Helical minibinder variants against a Bacillota HEPN domain-containing protein

This site on a HEPN domain-containing protein from Bacillota posed a problem of mixed chemistry. Acidic side chains lined one helical stretch, while proline, valine and aromatic rings lay exposed nearby, so a partner had to accommodate both charged and greasy surfaces. All structures and binding outcomes here were computed, and none was checked by experiment.

Target sequence: MTKEVREWYEMAAADLGVAKHLDATYYPKPLEIICYHCQQAGEKAIKTLIMYFGEEGGMPKLHDLSFLLNQIKNKVSIEEKLYDYADTLTPYGVAVRYPNELFLEARHVKEALQYADEIFQWVTETVAEKE

Starting binder, 71 residues: GKEELKKEARRLMELVIANLMELSRAERRLDAAAGDPGGIREAHRRDVERTKRELDVATAAWQETLRRLAQ

Co-folded model of the target and the binder:
Amino acid sequence: MTKEVREWYEMAAADLGVAKHLDATYYPKPLEIICYHCQQAGEKAIKTLIMYFGEEGGMPKLHDLSFLLNQIKNKVSIEEKLYDYADTLTPYGVAVRYPNELFLEARHVKEALQYADEIFQWVTETVAEKE
Amino acid sequence: GKEELKKEARRLMELVIANLMELSRAERRLDAAAGDPGGIREAHRRDVERTKRELDVATAAWQETLRRLAQ
């Protein structure tokens, strides 16, 4: 990996680590903050691959994760479930902007952690296979 | 009340996610049709534009409920 690709990758790992740490240790559990970091982890993981494959498409003005995935569809096979995970995570980047007395539920956090982790693992494996 | 707004915010967030999935699928269908006749590509473009409008409406409604919850 180049320095720039590694920086994106490490930022994604950090966001995922923060989400997992808050989920495991923080009381009361900060549901919207956890989901936000899951969205950030997914976004930065996908950006790792965009940078890795040298794609020159513009970064979207919206943080639409499936749009980011679509930029690399000709470089790597992308299972349909990854698009669904990306779309599920996308609104969490917006929700954190509003103080919202926990309209999110525990099921949203569980799902966000799973999907962010699966996206991150897929990115890790993709880079390892190409190295 | 506030509990009603929380339920609506959750419902609208789930609607936004569903509309994002529909838009993502429509965009992929358009991309896959790059070599198809112009009439077929135009039908796919109309689907993308329709789903974009539906997503925008759902997103605006969802963000309005978030603003009201923040008051």

The binder's first helix ran from the target loop bearing Glu101 and Phe103, across Pro91, to the acidic Asp87, Asp84 and Glu80. Its second helix covered target Val94, Ala95 and Tyr98. Each round made replacements in the template, the best design up to that point, and was judged against it.

1. Under Lys2Arg + Met13Gln + Gln63Glu, the predicted affinity moved upward. On the second helix, Glu63 packed against target Val94 and formed a salt bridge with Arg97, where glutamine had only grazed the surface. On the first, Arg2 lost lysine's bridge to target Glu101, and Gln13 gave up methionine's packing around target Pro91 and Phe103. The pose shifted, and binder Glu27 gained a hydrogen bond to target Asn70. The new polar contacts may have outweighed the losses, and all three replacements entered the template.

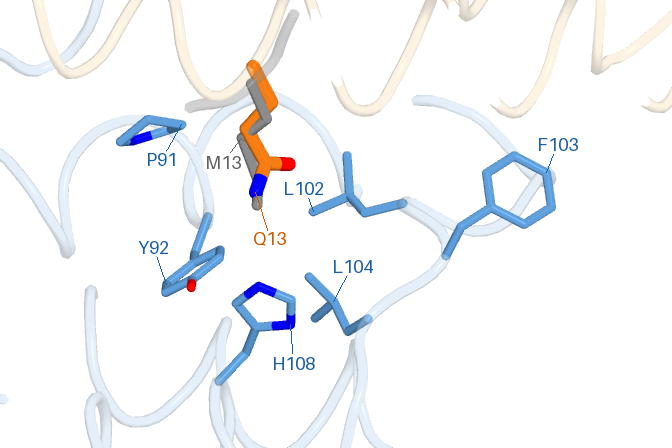
Met13Gln near target Pro91, Tyr92 and Phe103, with the old side chain gray, the new one orange and target residues blue. In every panel, a dashed line is a polar contact in that particular model; only those that persist from model to model count as bonds in the text.

2. For the Ile17Tyr + Asp31Lys + Leu55Trp + Leu66Val variant, the computed affinity declined steeply, and no reliable pose emerged. In the template, Ile17 had rested on target Thr88 and Pro91, Asp31 had paired with target Lys73, and Leu66 had covered target Ala95, Tyr98 and Leu102. Binder Leu55 had no steady partner. Crowding at 17, charge repulsion at 31 and a shorter reach at 66 were all plausible causes.

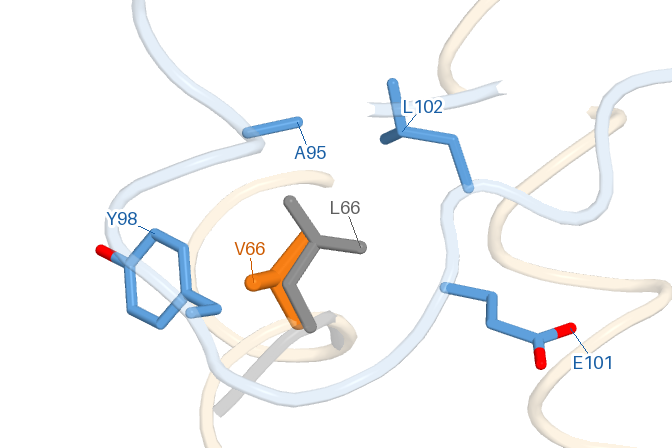
Leu66Val beside target Ala95, Tyr98 and Leu102, with the variant laid onto the template's pose.

3. With Val16Trp + Met21Asn + Arg67Ile, the modelled affinity fell sharply, leaving the binder's placement uncertain. Binder Val16 had just brushed target Leu62 and Pro91, Met21 had lain along target Asp84 and Asp87, and Arg67 had leaned on target Tyr98. Tryptophan may have been too large, or asparagine too short and too poor a helix former, but the effects could not be separated.

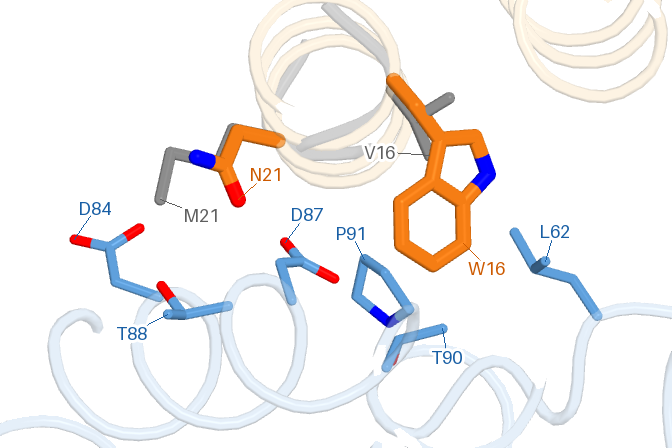
Met21Asn and Val16Trp, overlaid on the template's pose, near target Leu62, Asp84, Asp87 and Pro91.

4. Arg28Lys left predicted binding essentially unchanged. Lysine kept the salt bridge to target Glu80 but lost arginine's packing on Glu80 and Tyr83, and binder Lys6 came away from target Phe103. The positive charge therefore seemed to matter more than the flat guanidinium group. The template retained Arg28.

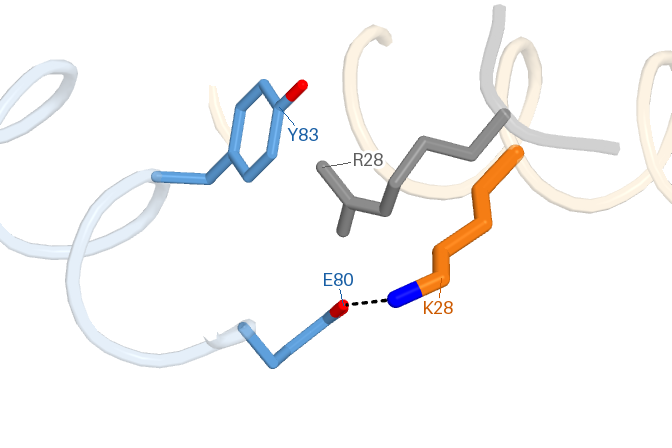
Arg28Lys with target Glu80 and Tyr83.

5. Under Glu63Ile, the expected affinity moved far downward, and the complex could not be modelled with confidence. Glutamate had packed on target Val94 while pairing with Arg97. Isoleucine removed the charge and put a branch next to the helix backbone, so it probably forfeited the bridge without having the reach or flexibility to compensate through packing.

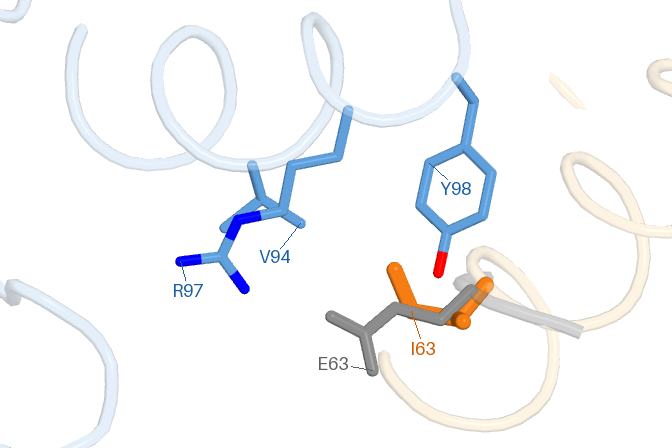
Glu63Ile with target Val94, Arg97 and Tyr98.

6. For the Arg10Ile + Met21Asn + Leu66Tyr + Gln71Tyr variant, predicted affinity declined greatly, with no dependable pose. The replacements disturbed separate packing sites: binder Arg10 on target Phe103, Met21 on target Asp84 and Asp87, and Leu66 among target Ala95, Tyr98 and Leu102. The binder's terminal Gln71 had made no lasting contact. Asn21 had now appeared in two large losses, though never alone.

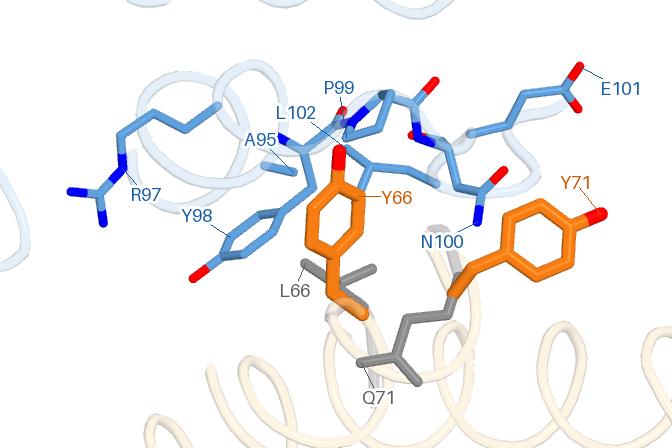
Leu66Tyr and Gln71Tyr, placed on the template's pose, near target Ala95, Tyr98, Pro99 and Leu102.

7. With Met21His + Arg28Met + Asp31Glu, the computed affinity fell a long way, and the binder found no settled position. Methionine at 28 could not reproduce the salt bridge to target Glu80, which lysine had preserved. Histidine put a rigid ring where a flexible chain had crossed target Asp84 and Asp87, and Glu31 lengthened the acid that had met target Lys73. The missing positive charge was a reasonable suspect, although either change of shape could have contributed.

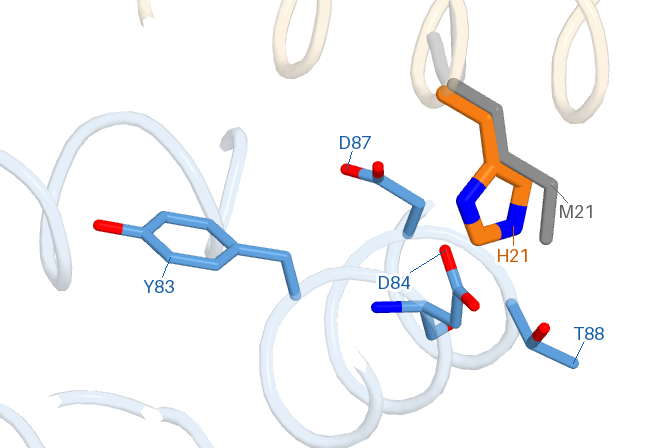
Met21His, superimposed on the template's pose, beside target Tyr83, Asp84, Asp87 and Thr88.

8. Met21Lys + Arg28Gln + Thr59Gln greatly weakened modelled binding and gave no trustworthy pose. Lysine might have seemed a natural partner for target Asp84 and Asp87, where methionine had packed, but any attraction was not enough in this combination. Gln28 also removed the charge facing target Glu80, a likelier cost than the change at binder Thr59, which had only skimmed target Leu62.

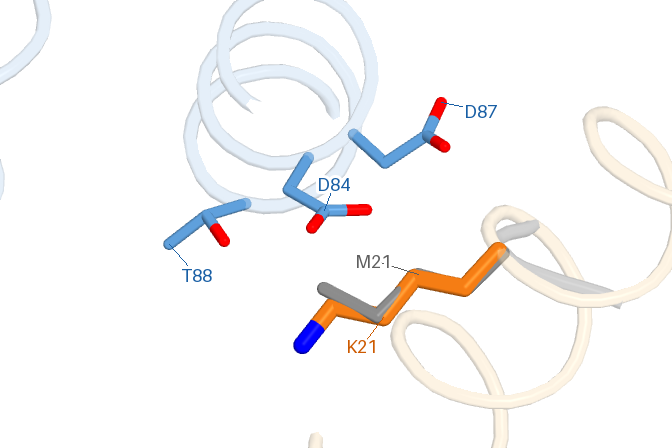
Met21Lys, laid onto the template's pose, facing target Asp84, Asp87 and Thr88.

9. Under Leu20Ile, the predicted affinity dropped steeply, and no convincing pose remained. Leucine, in the middle of the first helix, had nestled among target Leu62, Asp87, Thr90 and Pro91. Its isomer was equally large and similarly greasy, which pointed to shape: moving the branch toward the backbone probably spoiled a close fit.

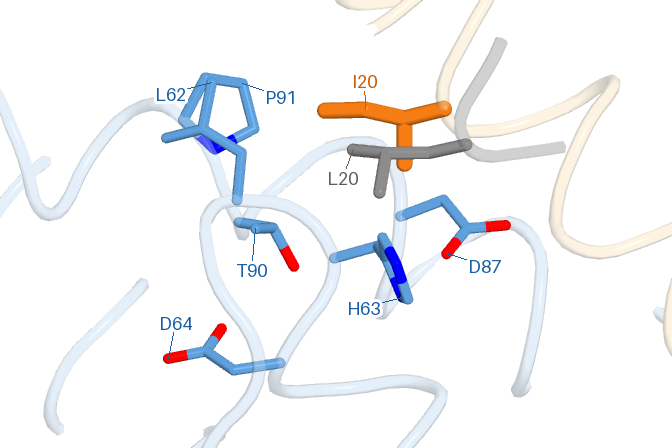
Leu20Ile among target Leu62, Asp87, Thr90 and Pro91.

10. For the Asp31Ala + Thr59Ile + Ala70Ser variant, the expected affinity declined, though less drastically, and the pose was uncertain. Ala31 could not pair with target Lys73, and Ser70 added a hydroxyl where alanine had packed against target Pro99. Either might have cost more than altering the faint contact between binder Thr59 and target Leu62. The template was still that of round 1.

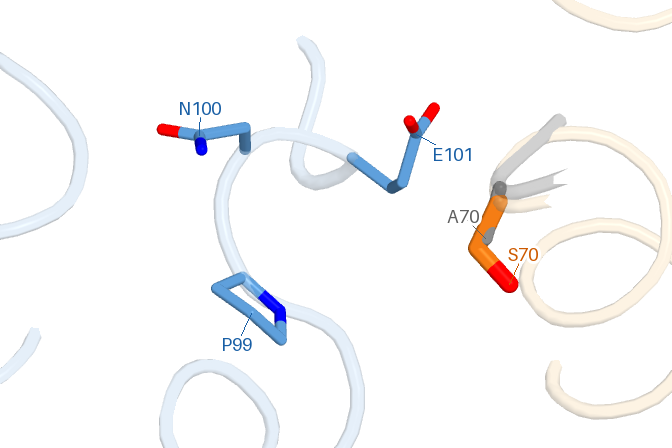
Ala70Ser near target Pro99, Asn100 and Glu101.

11. With Gln13Leu + Leu23His + Glu63Met + Arg67Ile, the computed affinity rose substantially. Leu13 packed on target Pro91 and Phe103, where glutamine had made only glancing contacts. Nearby, binder Lys6 gained a bridge to target Glu101, Ala9 settled on target Phe103, and Arg10 hydrogen-bonded to that residue's backbone. Met63 kept target Val94 but gave up Arg97, so that bridge was dispensable in this setting. Ile67 took over arginine's contact with target Tyr98, His23 had no steady partner, as leucine had none, and binder Glu27 lost its bond to target Asn70. A nonpolar residue at 13 plausibly seated the helix against the target loop, though no replacement was isolated. All four were carried forward.

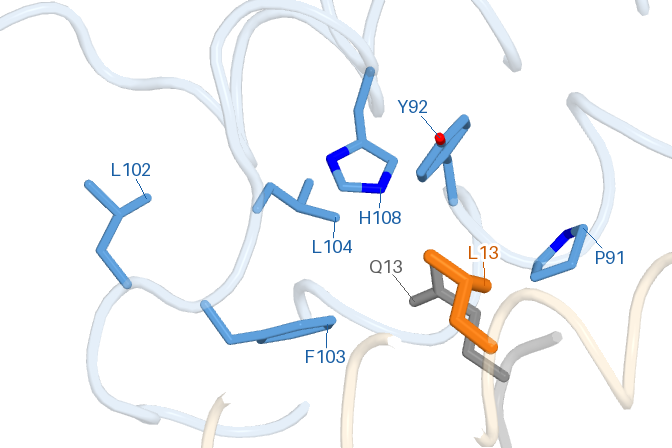
Gln13Leu among target Pro91, Tyr92, Phe103 and Leu104.

12. Arg2Leu left modelled binding about where it was. In the new template, Arg2 formed a salt bridge with target Glu101, whereas leucine simply packed against that residue. Binder Lys6 also paired with Glu101, perhaps making the charge at the helix tip redundant. The replacement was not kept.

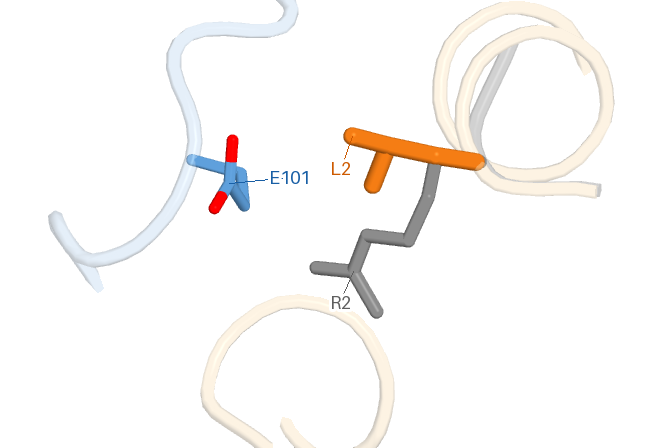
Arg2Leu beside target Glu101.

13. Under Arg2His, the predicted affinity did not move appreciably. Histidine traded the salt bridge for a hydrogen bond and packing with target Glu101, while binder Lys6 picked up contact with target Leu102. Position 2 appeared to tolerate quite different chemistries, and arginine stayed in the template.

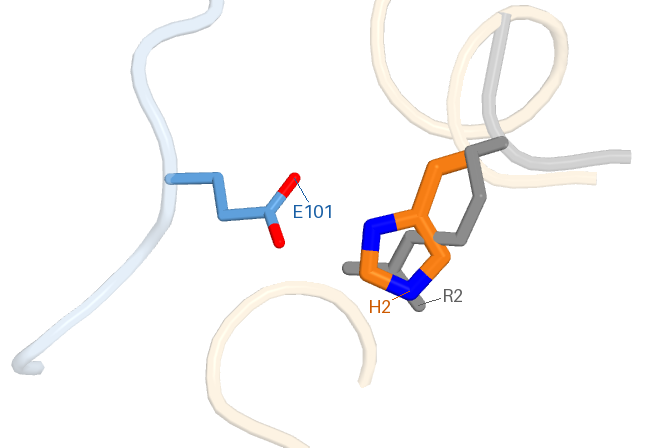
Arg2His beside target Glu101.

14. For the Arg10Leu + Leu13Ser + Glu14Asp + Met63Leu variant, the computed affinity declined severely. Binder Arg10 had held target Phe103, Glu105 and His108, Leu13 had covered target Pro91 and Phe103, Glu14 had bridged to target Arg107, and Met63 had lain on target Val94. The variant docked differently, with Leu10 on target Ile33, Tyr36 and Val96, and Leu63 on target Tyr26. Its Ser13 and Asp14 hydrogen-bonded to target His37 and Tyr36 respectively, leaving Asp14 near the like charge of target Asp15. Altering several neighboring anchors together probably cost the helix its original site.

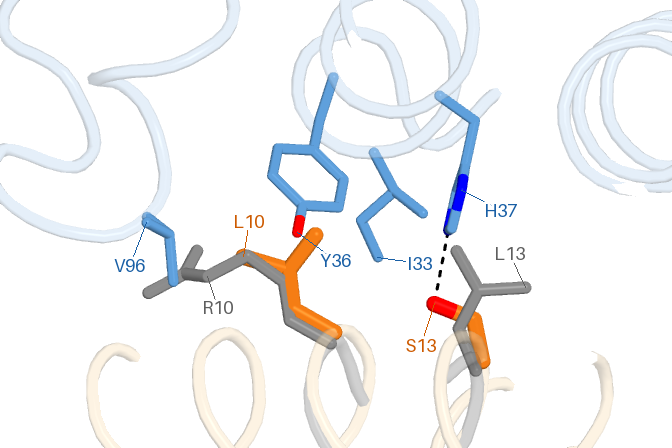
Arg10Leu and Leu13Ser near target Ile33, Tyr36, His37 and Val96, with the old binder laid onto the new pose.

15. With Glu27Gln, the predicted affinity for the target rose. Glutamate had lacked a steady partner, but glutamine packed against target Phe67, and binder His23 and Ser24 joined it on that ring. Because the two side chains were nearly identical in shape, removing the charge was the likely cause: a neutral amide would be cheaper to bury against an aromatic ring on an acidic surface. Gln27 entered the template.

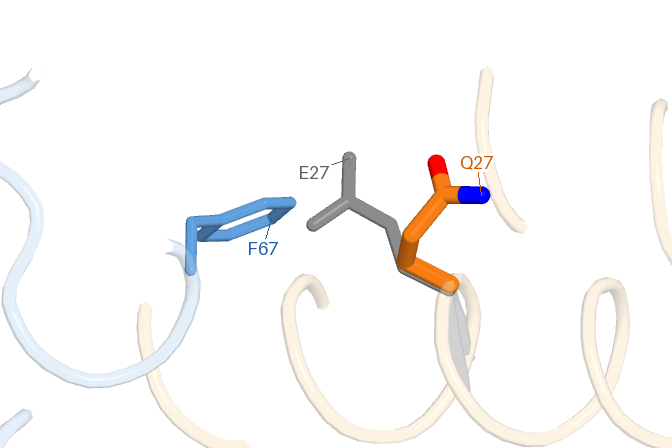
Glu27Gln with target Phe67.

16. Ser24Gln + Arg28Gln + Ile67Arg + Ala70Ser sharply weakened expected binding, and no pose was well defined. The small binder Ser24 had touched target Phe67 while hydrogen-bonding to Asp87, so glutamine may not have fitted. Gln28 again removed the charge that had paired with target Glu80. Binder Ile67 had rested on target Tyr98, as arginine had in earlier templates, and Ala70 had scarcely reached target Pro99, making the first-helix changes the stronger suspects.

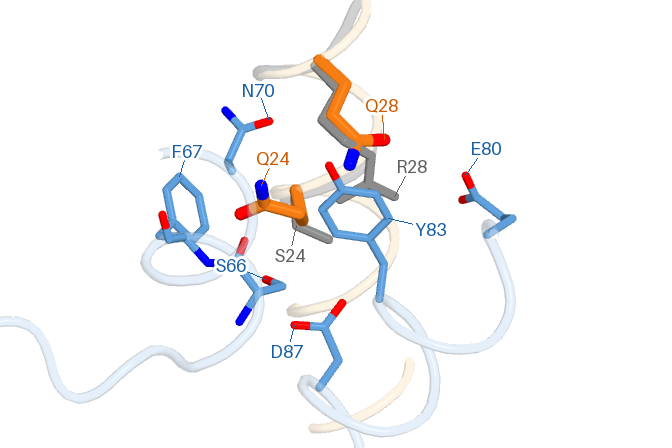
Ser24Gln and Arg28Gln, overlaid on the template's pose, near target Phe67, Glu80, Tyr83 and Asp87.

17. Under Arg2Lys + His23Met + Arg25Asn + Ile67Ser, the modelled affinity moved far downward. Asn25 lost arginine's bridges to target Glu80 and Asp84. Met23 only grazed target Asp64, and binder positions 23, 24 and 27 all left target Phe67. Ser67 hardly reached target Tyr98, and neither Lys2 nor Lys6 of the binder paired with target Glu101. New contacts from binder Leu20 to target Pro91 and from Ser24 to target Ser66 apparently could not offset such widespread losses.

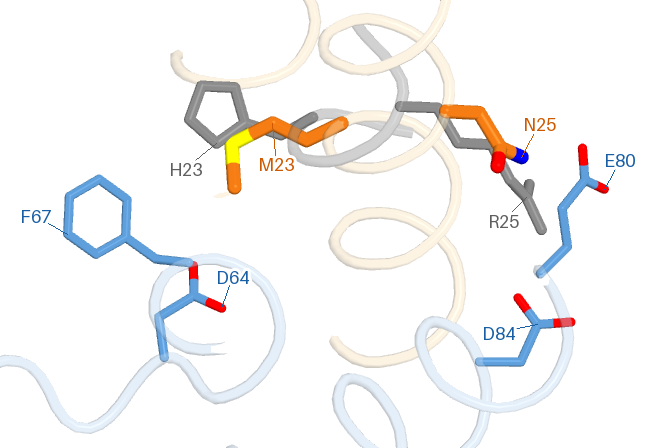
Arg25Asn and His23Met with target Asp64, Phe67, Glu80 and Asp84.

The best design overall was the template from round 15, which had a confidently modelled interface and was predicted to bind far better than the start. It differed from the start by Lys2Arg + Met13Leu + Leu23His + Glu27Gln + Gln63Met + Arg67Ile.

Final sequence: GREELKKEARRLLELVIANLMEHSRAQRRLDAAAGDPGGIREAHRRDVERTKRELDVATAAWMETLIRLAQ

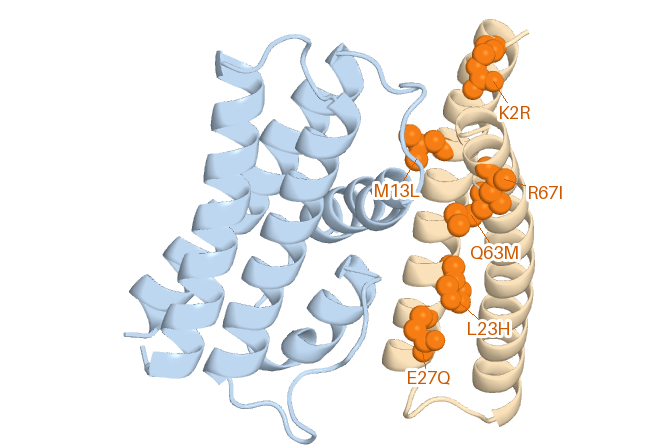
The final complex, with the target pale blue, the binder pale orange and side chains that differ from the start as orange spheres.

The predictions favored a nonpolar center flanked by matched charges. Binder Leu13, Ile17, Leu20 and Met21 followed the target helix from Pro91 back to Asp84, while binder Ala9, Trp62, Met63, Leu66, Ile67 and Leu69 covered the patch around target Val94, Tyr98 and Phe103. At one end, binder Lys6, Arg10 and Glu14 met target Glu101, Glu105 and Arg107. At the other, the favored arrangement was Arg25 and either arginine or lysine at 28 facing target Asp84 and Glu80, with Asp31 opposite target Lys73. Target Phe67 was best served by a neutral Gln27 alongside His23 and a small Ser24, whereas binder position 2 was permissive.

The clearest things for a binder to avoid, on these predictions, were isoleucine at 20 or 63 and a negative charge at 27, each compared singly. Replacing Met21 or Leu66, or removing the charges at 10, 25, 28 or 31, was also disfavored, but only in combinations that left the individual costs unknown.